The target was a bacterial gamma-glutamylcyclotransferase AIG2-like domain-containing protein.

Target sequence: MNIVECLFSYGTLQNTSVQLETFGRKLEGHADQLLGHKLEMVEICDVDVVALSGETHHPIAVVSKDKNDFVSGVIFEITPEELAQSDEYEVNEYKRVMGEFKSGQKAWVYVQA

Starting antibody Fv, with heavy (HC) and light (LC) chains each numbered sequentially: VH: QVQLQESGPGLVKPSETLSLTCTVSGFKVEDWVWHWVRQAPGKGLEWLGVIKGGGKAYYNTPFTSRLTISVDTSKNQFSLKLSSVTAADTAVYYCAREFLKALDHWGQGTLVTVSS VL: EIVLTQSPDFQSVTPKEKVTITCRASQSVRKALHWYQQKPDQSPKLLIKHITFLESGIPSRFSGSGSGTDFTLTINSLEAEDAATYYCQQQYRRPSTFGQGTKLEIK

All structures and binding effects here were predicted by a model, and experiments might show otherwise.

Step 1 was HC D31->A + HC K52->Y. D31, in CDR-H1, had rested against target K26 and shared a backbone hydrogen bond with it. K52, in CDR-H2, had lain against target L20 and E21, forming a salt bridge with the latter. The binder with both substitutions was predicted to underperform the baseline, which remained the starting design. The model could not place this variant reliably, so there were no new contacts to interpret, and neither substitution could be blamed alone.

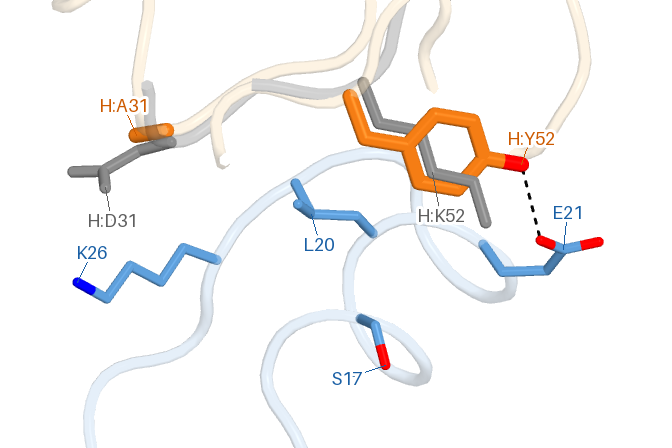
HC D31->A + HC K52->Y, with old side chains in gray, new ones in orange, and target S17, L20, E21 and K26 in blue. Throughout, dashed lines are the polar contacts of just the one model drawn; the description keeps to bonds found in a majority of the models.

Step 2 was HC K52->L alone, replacing the same lysine that touched target L20 and paired with target E21. The substitution was predicted to be affinity-enhancing and entered the baseline. Leucine kept contact with both residues without the salt bridge. HC K101 also lost its salt bridge to target E21, while HC Y58 gained a hydrogen bond to that glutamate, and LC E55 no longer sat near the like charge of target E81. Nonpolar packing beside target L20 may have been worth more than the ion pairs, which often contribute little when exposed to water.

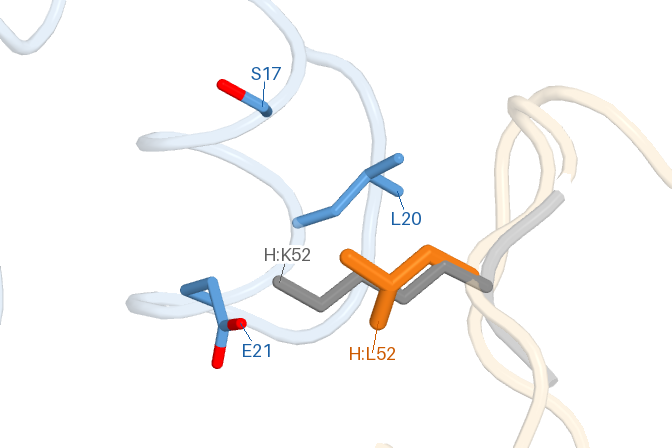
HC K52->L with target S17, L20 and E21.

Step 3 was HC D31->L + LC Y92->A. Besides its contacts with target K26, D31 now lay near the like charge of target E28. Y92, in CDR-L3, had hydrogen-bonded to target D48. Judged against the baseline, the pair conferred greatly diminished predicted binding and was dropped. No dependable structure emerged. Leaving a leucine exposed or removing a large tyrosine could each have been costly, but this step did not separate them.

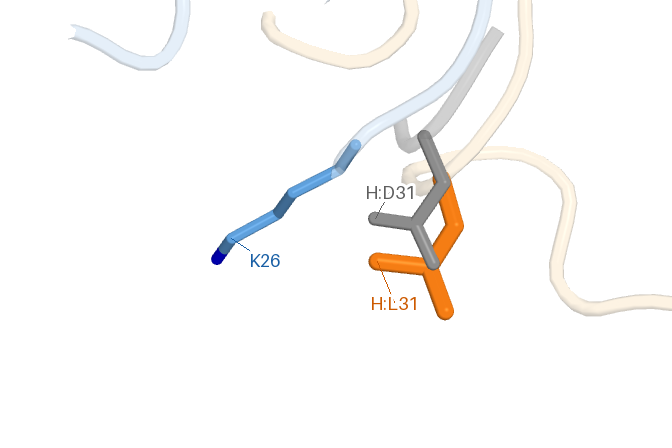
HC D31->L beside target K26.

Step 4 was HC D31->K + HC G53->Y. D31 had the same contacts with target K26, near target E28, while G53 in CDR-H2 had only grazed target L20. The binder with this pair was predicted to fall far short of the baseline and was set aside. Its position on the target was uncertain. Tyrosine needs much more room than glycine and tolerates fewer backbone shapes, so it may have crowded the interface or bent the loop, although the charge reversal at HC 31 could also have contributed.

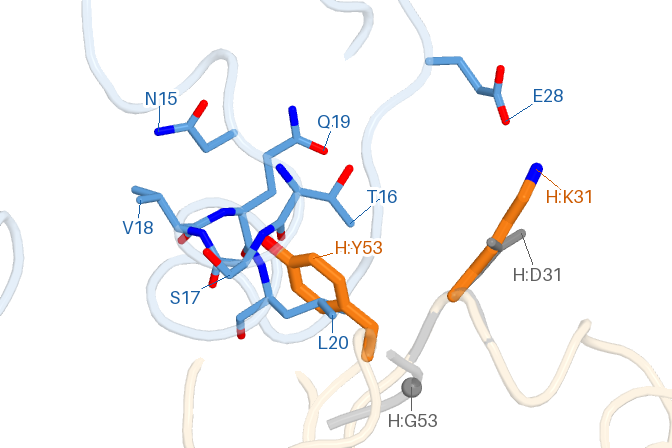
HC D31->K + HC G53->Y laid onto the earlier design's pose, with target N15 through L20 and E28.

Step 5 was HC K101->H, in CDR-H3. The lysine had donated a hydrogen bond to the backbone of target E21. The computed effect was affinity-reducing, so lysine stayed. Histidine bonded to the backbone of target T22 instead, and LC Y92 lost its hydrogen bond to target D48. A long, flexible, positive side chain probably suited the backbone carbonyls near the end of this target helix better than a shorter, mostly neutral ring.

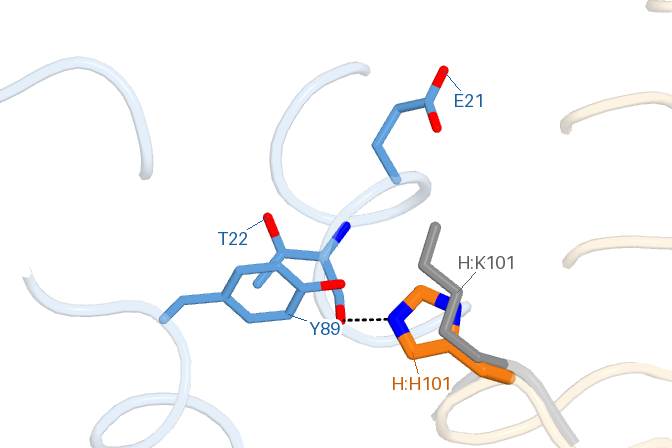
HC K101->H with target E21, T22 and Y89.

Step 6 was HC F99->Y, also in CDR-H3. The phenylalanine had nestled against target M1, R25 and E82. Relative to the baseline, the substitution conferred improved predicted binding and was carried forward. Tyrosine preserved that packing and added a hydrogen bond to target E82. The likely benefit was that its hydroxyl reached a nearby acceptor without giving up the fit of the aromatic ring.

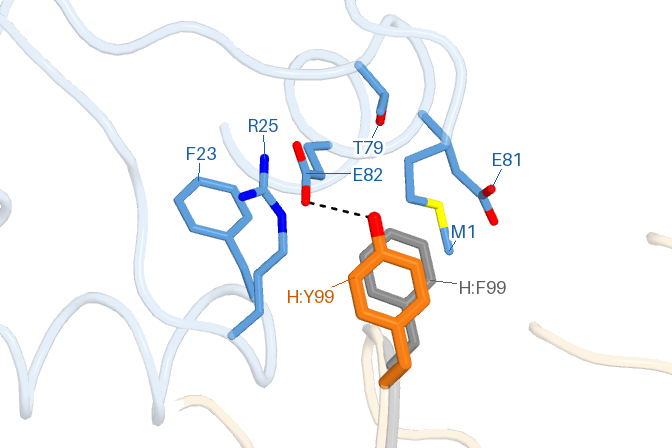
HC F99->Y among target M1, F23, R25 and E82.

Step 7 was LC Y92->I, replacing the tyrosine that hydrogen-bonded to target D48. The binder with isoleucine was predicted to match the baseline, which was left unchanged. Isoleucine made no lasting contact with the target. The tyrosine's hydrogen bond therefore seemed to contribute little, perhaps because water could satisfy the aspartate about as well.

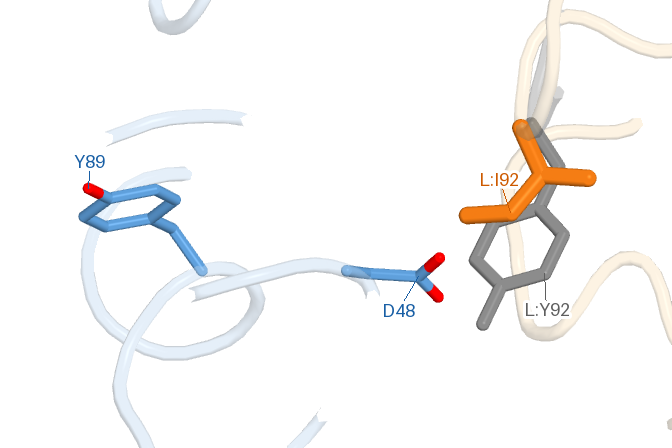
LC Y92->I with target D48 and Y89.

Step 8 was HC Y99->R + LC R94->S. Y99 had contacted target M1, R25 and E82, with a hydrogen bond to E82, and R94 in CDR-L3 had formed a salt bridge with target E21. The pair was predicted to be strongly affinity-reducing and was not kept. The model did not settle on a bound arrangement. Arginine at HC 99 may have been repelled by target R25, and serine at LC 94 could not supply a salt bridge, but their shares of the loss were unknown.

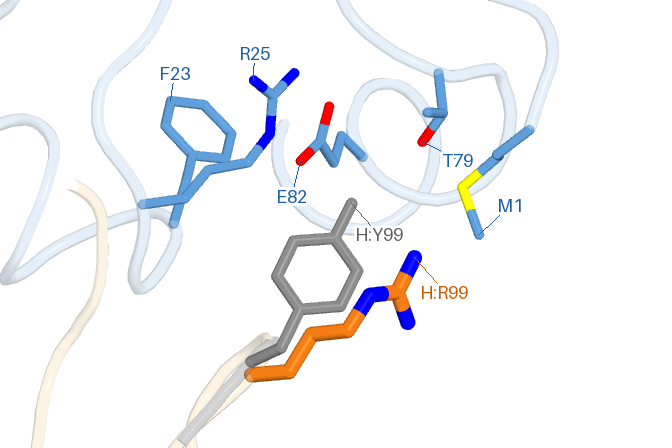
HC Y99->R among target M1, F23, R25 and E82.

Step 9 was HC Y99->I, exchanging the ring that lay against target M1, R25 and E82 for a branched aliphatic side chain. Compared with the baseline, it conferred diminished binding in the model, and tyrosine was retained. Isoleucine only brushed target F23, R25 and E82, and the hydrogen bond was gone. Since both phenylalanine and tyrosine had packed well here, the site appeared to need the reach and flat face of a ring more than hydrophobicity alone.

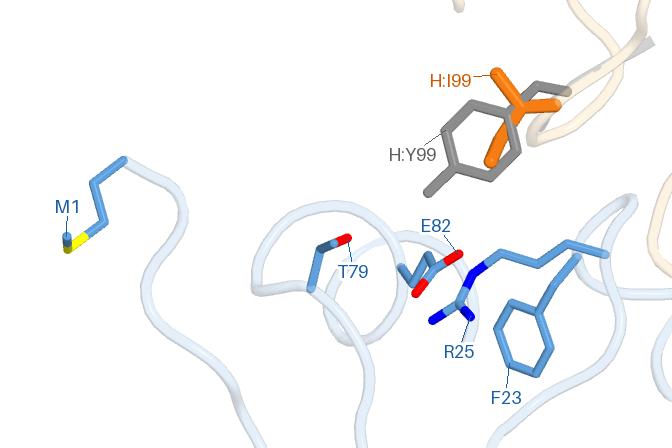
HC Y99->I with target M1, F23, R25 and E82.

Step 10 was HC Y99->I + LC H50->T. Y99 had its packing around target M1 and R25 and its bond to target E82, whereas H50 in CDR-L2 had only lightly touched target Q85. The binder with both was predicted to underperform the baseline and was discarded. Isoleucine again made only glancing contacts, with target F23, G24, R25 and E82, and threonine found no stable partner on the target. Given step 9, losing the ring was probably enough to explain the result, and threonine did not rescue it.

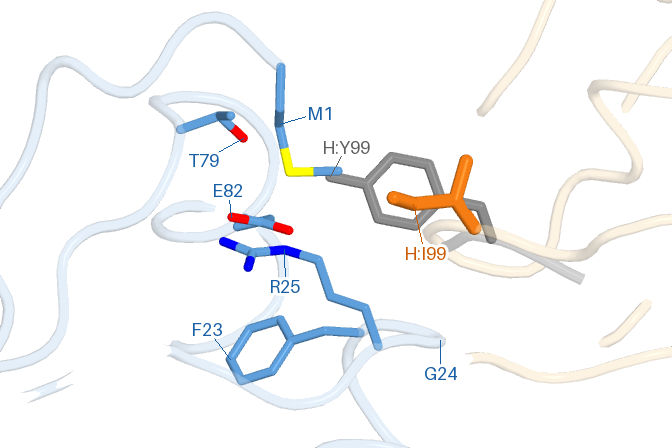
HC Y99->I with target M1, F23, G24, R25 and E82.

Step 11 was LC Y92->H, again replacing the hydrogen-bond partner of target D48. It was computed to be affinity-neutral, and the baseline kept tyrosine. Histidine, like isoleucine, held no persistent contact with the target. That such different side chains were tolerated supported the view that this position carried little of the binding.

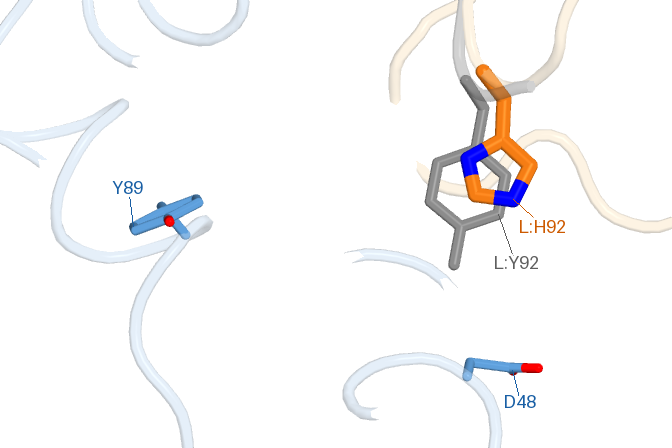
LC Y92->H with target D48 and Y89.

Step 12 was HC G54->D + LC A32->Y. Both small residues had scarcely reached the target, G54 in CDR-H2 at target L20 and A32 in CDR-L1 at target Y89. Judged against the baseline, the pair conferred improved predicted binding, and both substitutions were adopted. The aspartate hydrogen-bonded to target S17 and leaned on target L20, while the tyrosine hydrogen-bonded to target Q85. LC K31 also gained a hydrogen bond to Q85, and LC K49 lost its salt bridge to target E81. Larger polar side chains plausibly closed gaps at two separate target helices, though neither substitution was tested alone.

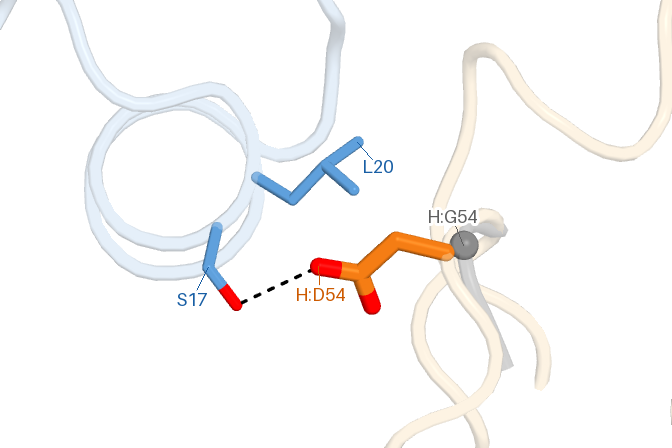
HC G54->D beside target S17 and L20.

Step 13 was HC D31->E, lengthening the acidic residue that rested on target K26 and bonded to its backbone. The binder with glutamate was predicted to match the baseline, so aspartate remained. Glutamate kept both interactions and came near the like charge of target E28. A bond between backbones does not directly involve the side chain, which probably explained the tolerance for this conservative change.

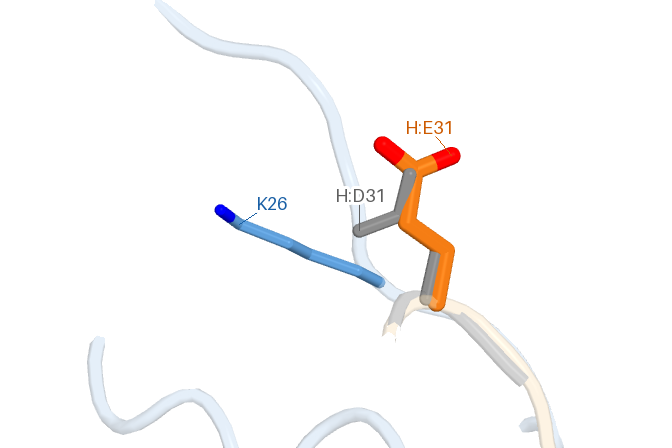
HC D31->E beside target K26.

Step 14 was HC W32->Q, in CDR-H1. The tryptophan had pressed against target M1 and R25. The predicted effect was affinity-reducing, and the substitution was dropped. Glutamine merely skimmed target L20, G24 and R25. HC V33 lost its backbone hydrogen bond with target G24, and HC Y99 lost contact with target M1, although LC K49 regained its salt bridge to target E81. The broad indole seemed both to cover target surface and to hold its neighbors in place.

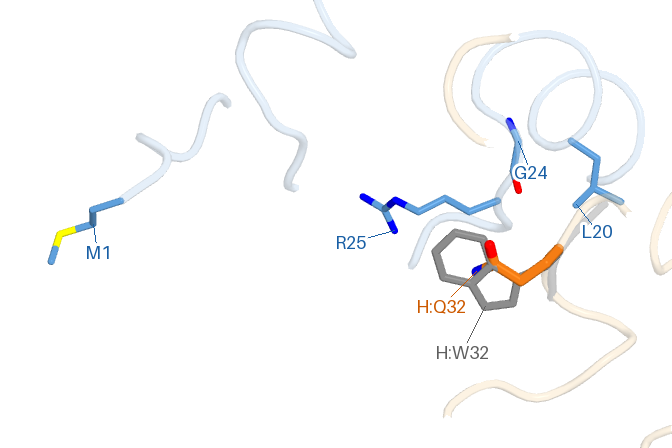
HC W32->Q with target M1, L20, G24 and R25.

Step 15 was HC L100->H, in CDR-H3. The leucine had shared a backbone hydrogen bond with target F23 and fitted against target F23, E82 and Q85. Relative to the baseline, histidine conferred diminished predicted binding and was not adopted. It kept the backbone bond, touched target E81 and E82 and hydrogen-bonded to target Q85, but no longer packed against F23. LC K31 traded its hydrogen bond to target Q85 for a salt bridge to target E88, and LC K49 paired with target E81. Meanwhile, HC V33 lost its backbone bond to target G24, and HC Y99 its packing against target E82. The added polar contacts apparently could not repay the loss of a close nonpolar fit.

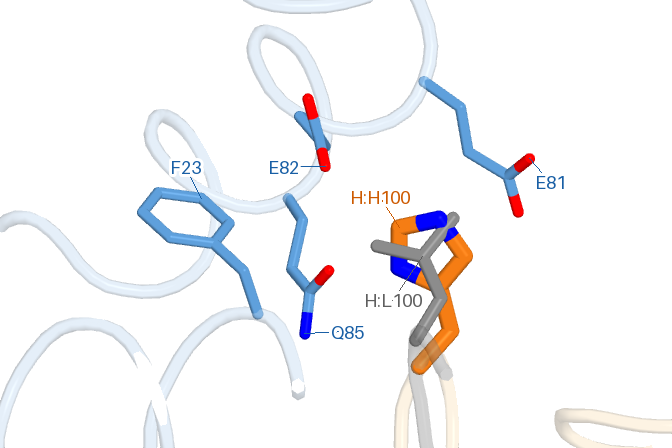
HC L100->H among target F23, E81, E82 and Q85.

The best design was the baseline set in step 12, carrying HC K52->L + HC G54->D + HC F99->Y + LC A32->Y. It was predicted to bind far better than the starting design, and its interface was modelled with confidence.

Final sequence: VH: QVQLQESGPGLVKPSETLSLTCTVSGFKVEDWVWHWVRQAPGKGLEWLGVILGDGKAYYNTPFTSRLTISVDTSKNQFSLKLSSVTAADTAVYYCAREYLKALDHWGQGTLVTVSS VL: EIVLTQSPDFQSVTPKEKVTITCRASQSVRKYLHWYQQKPDQSPKLLIKHITFLESGIPSRFSGSGSGTDFTLTINSLEAEDAATYYCQQQYRRPSTFGQGTKLEIK

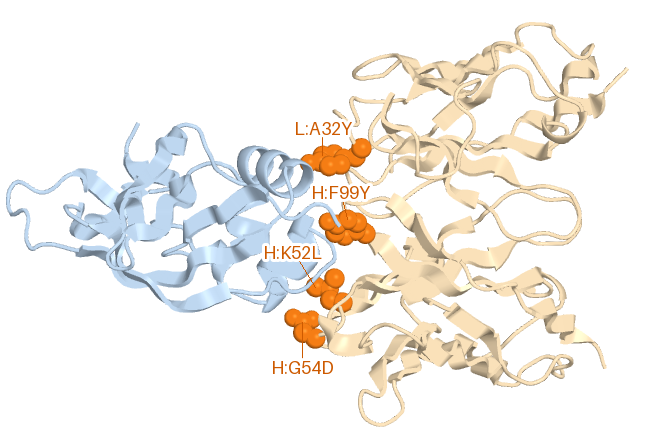
The whole final complex, with the target in pale blue, the binder in pale orange, and side chains that differ from the start as orange spheres.

Overall, the predictions favored close heavy-chain packing around the target stretch from L20 to K26, supported by backbone hydrogen bonds from HC D31, V33 and L100 to target K26, G24 and F23, respectively. They preferred tryptophan at HC 32 against target M1 and R25, an aromatic ring at HC 99 with a hydroxyl for target E82, leucines at HC 52 and HC 100 beside target L20 and F23, and lysine at HC 101 for the backbone of target E21.

Around that core, they favored HC D54 and LC Y32, taken together, as polar partners for target S17 and Q85. LC R30, R93 and R94 paired with target E88, D48 and E21 in the final model, though their individual worth was untested. LC 92 tolerated isoleucine or histidine, and HC 31 tolerated glutamate. The predictions disfavored giving up the rings at HC 32 or HC 99 and placing histidine at HC 100 or HC 101, even when new polar contacts appeared. Tyrosine at HC 52 or HC 53 and nonacidic residues at HC 31 also warranted caution, but the evidence against them came only from paired substitutions.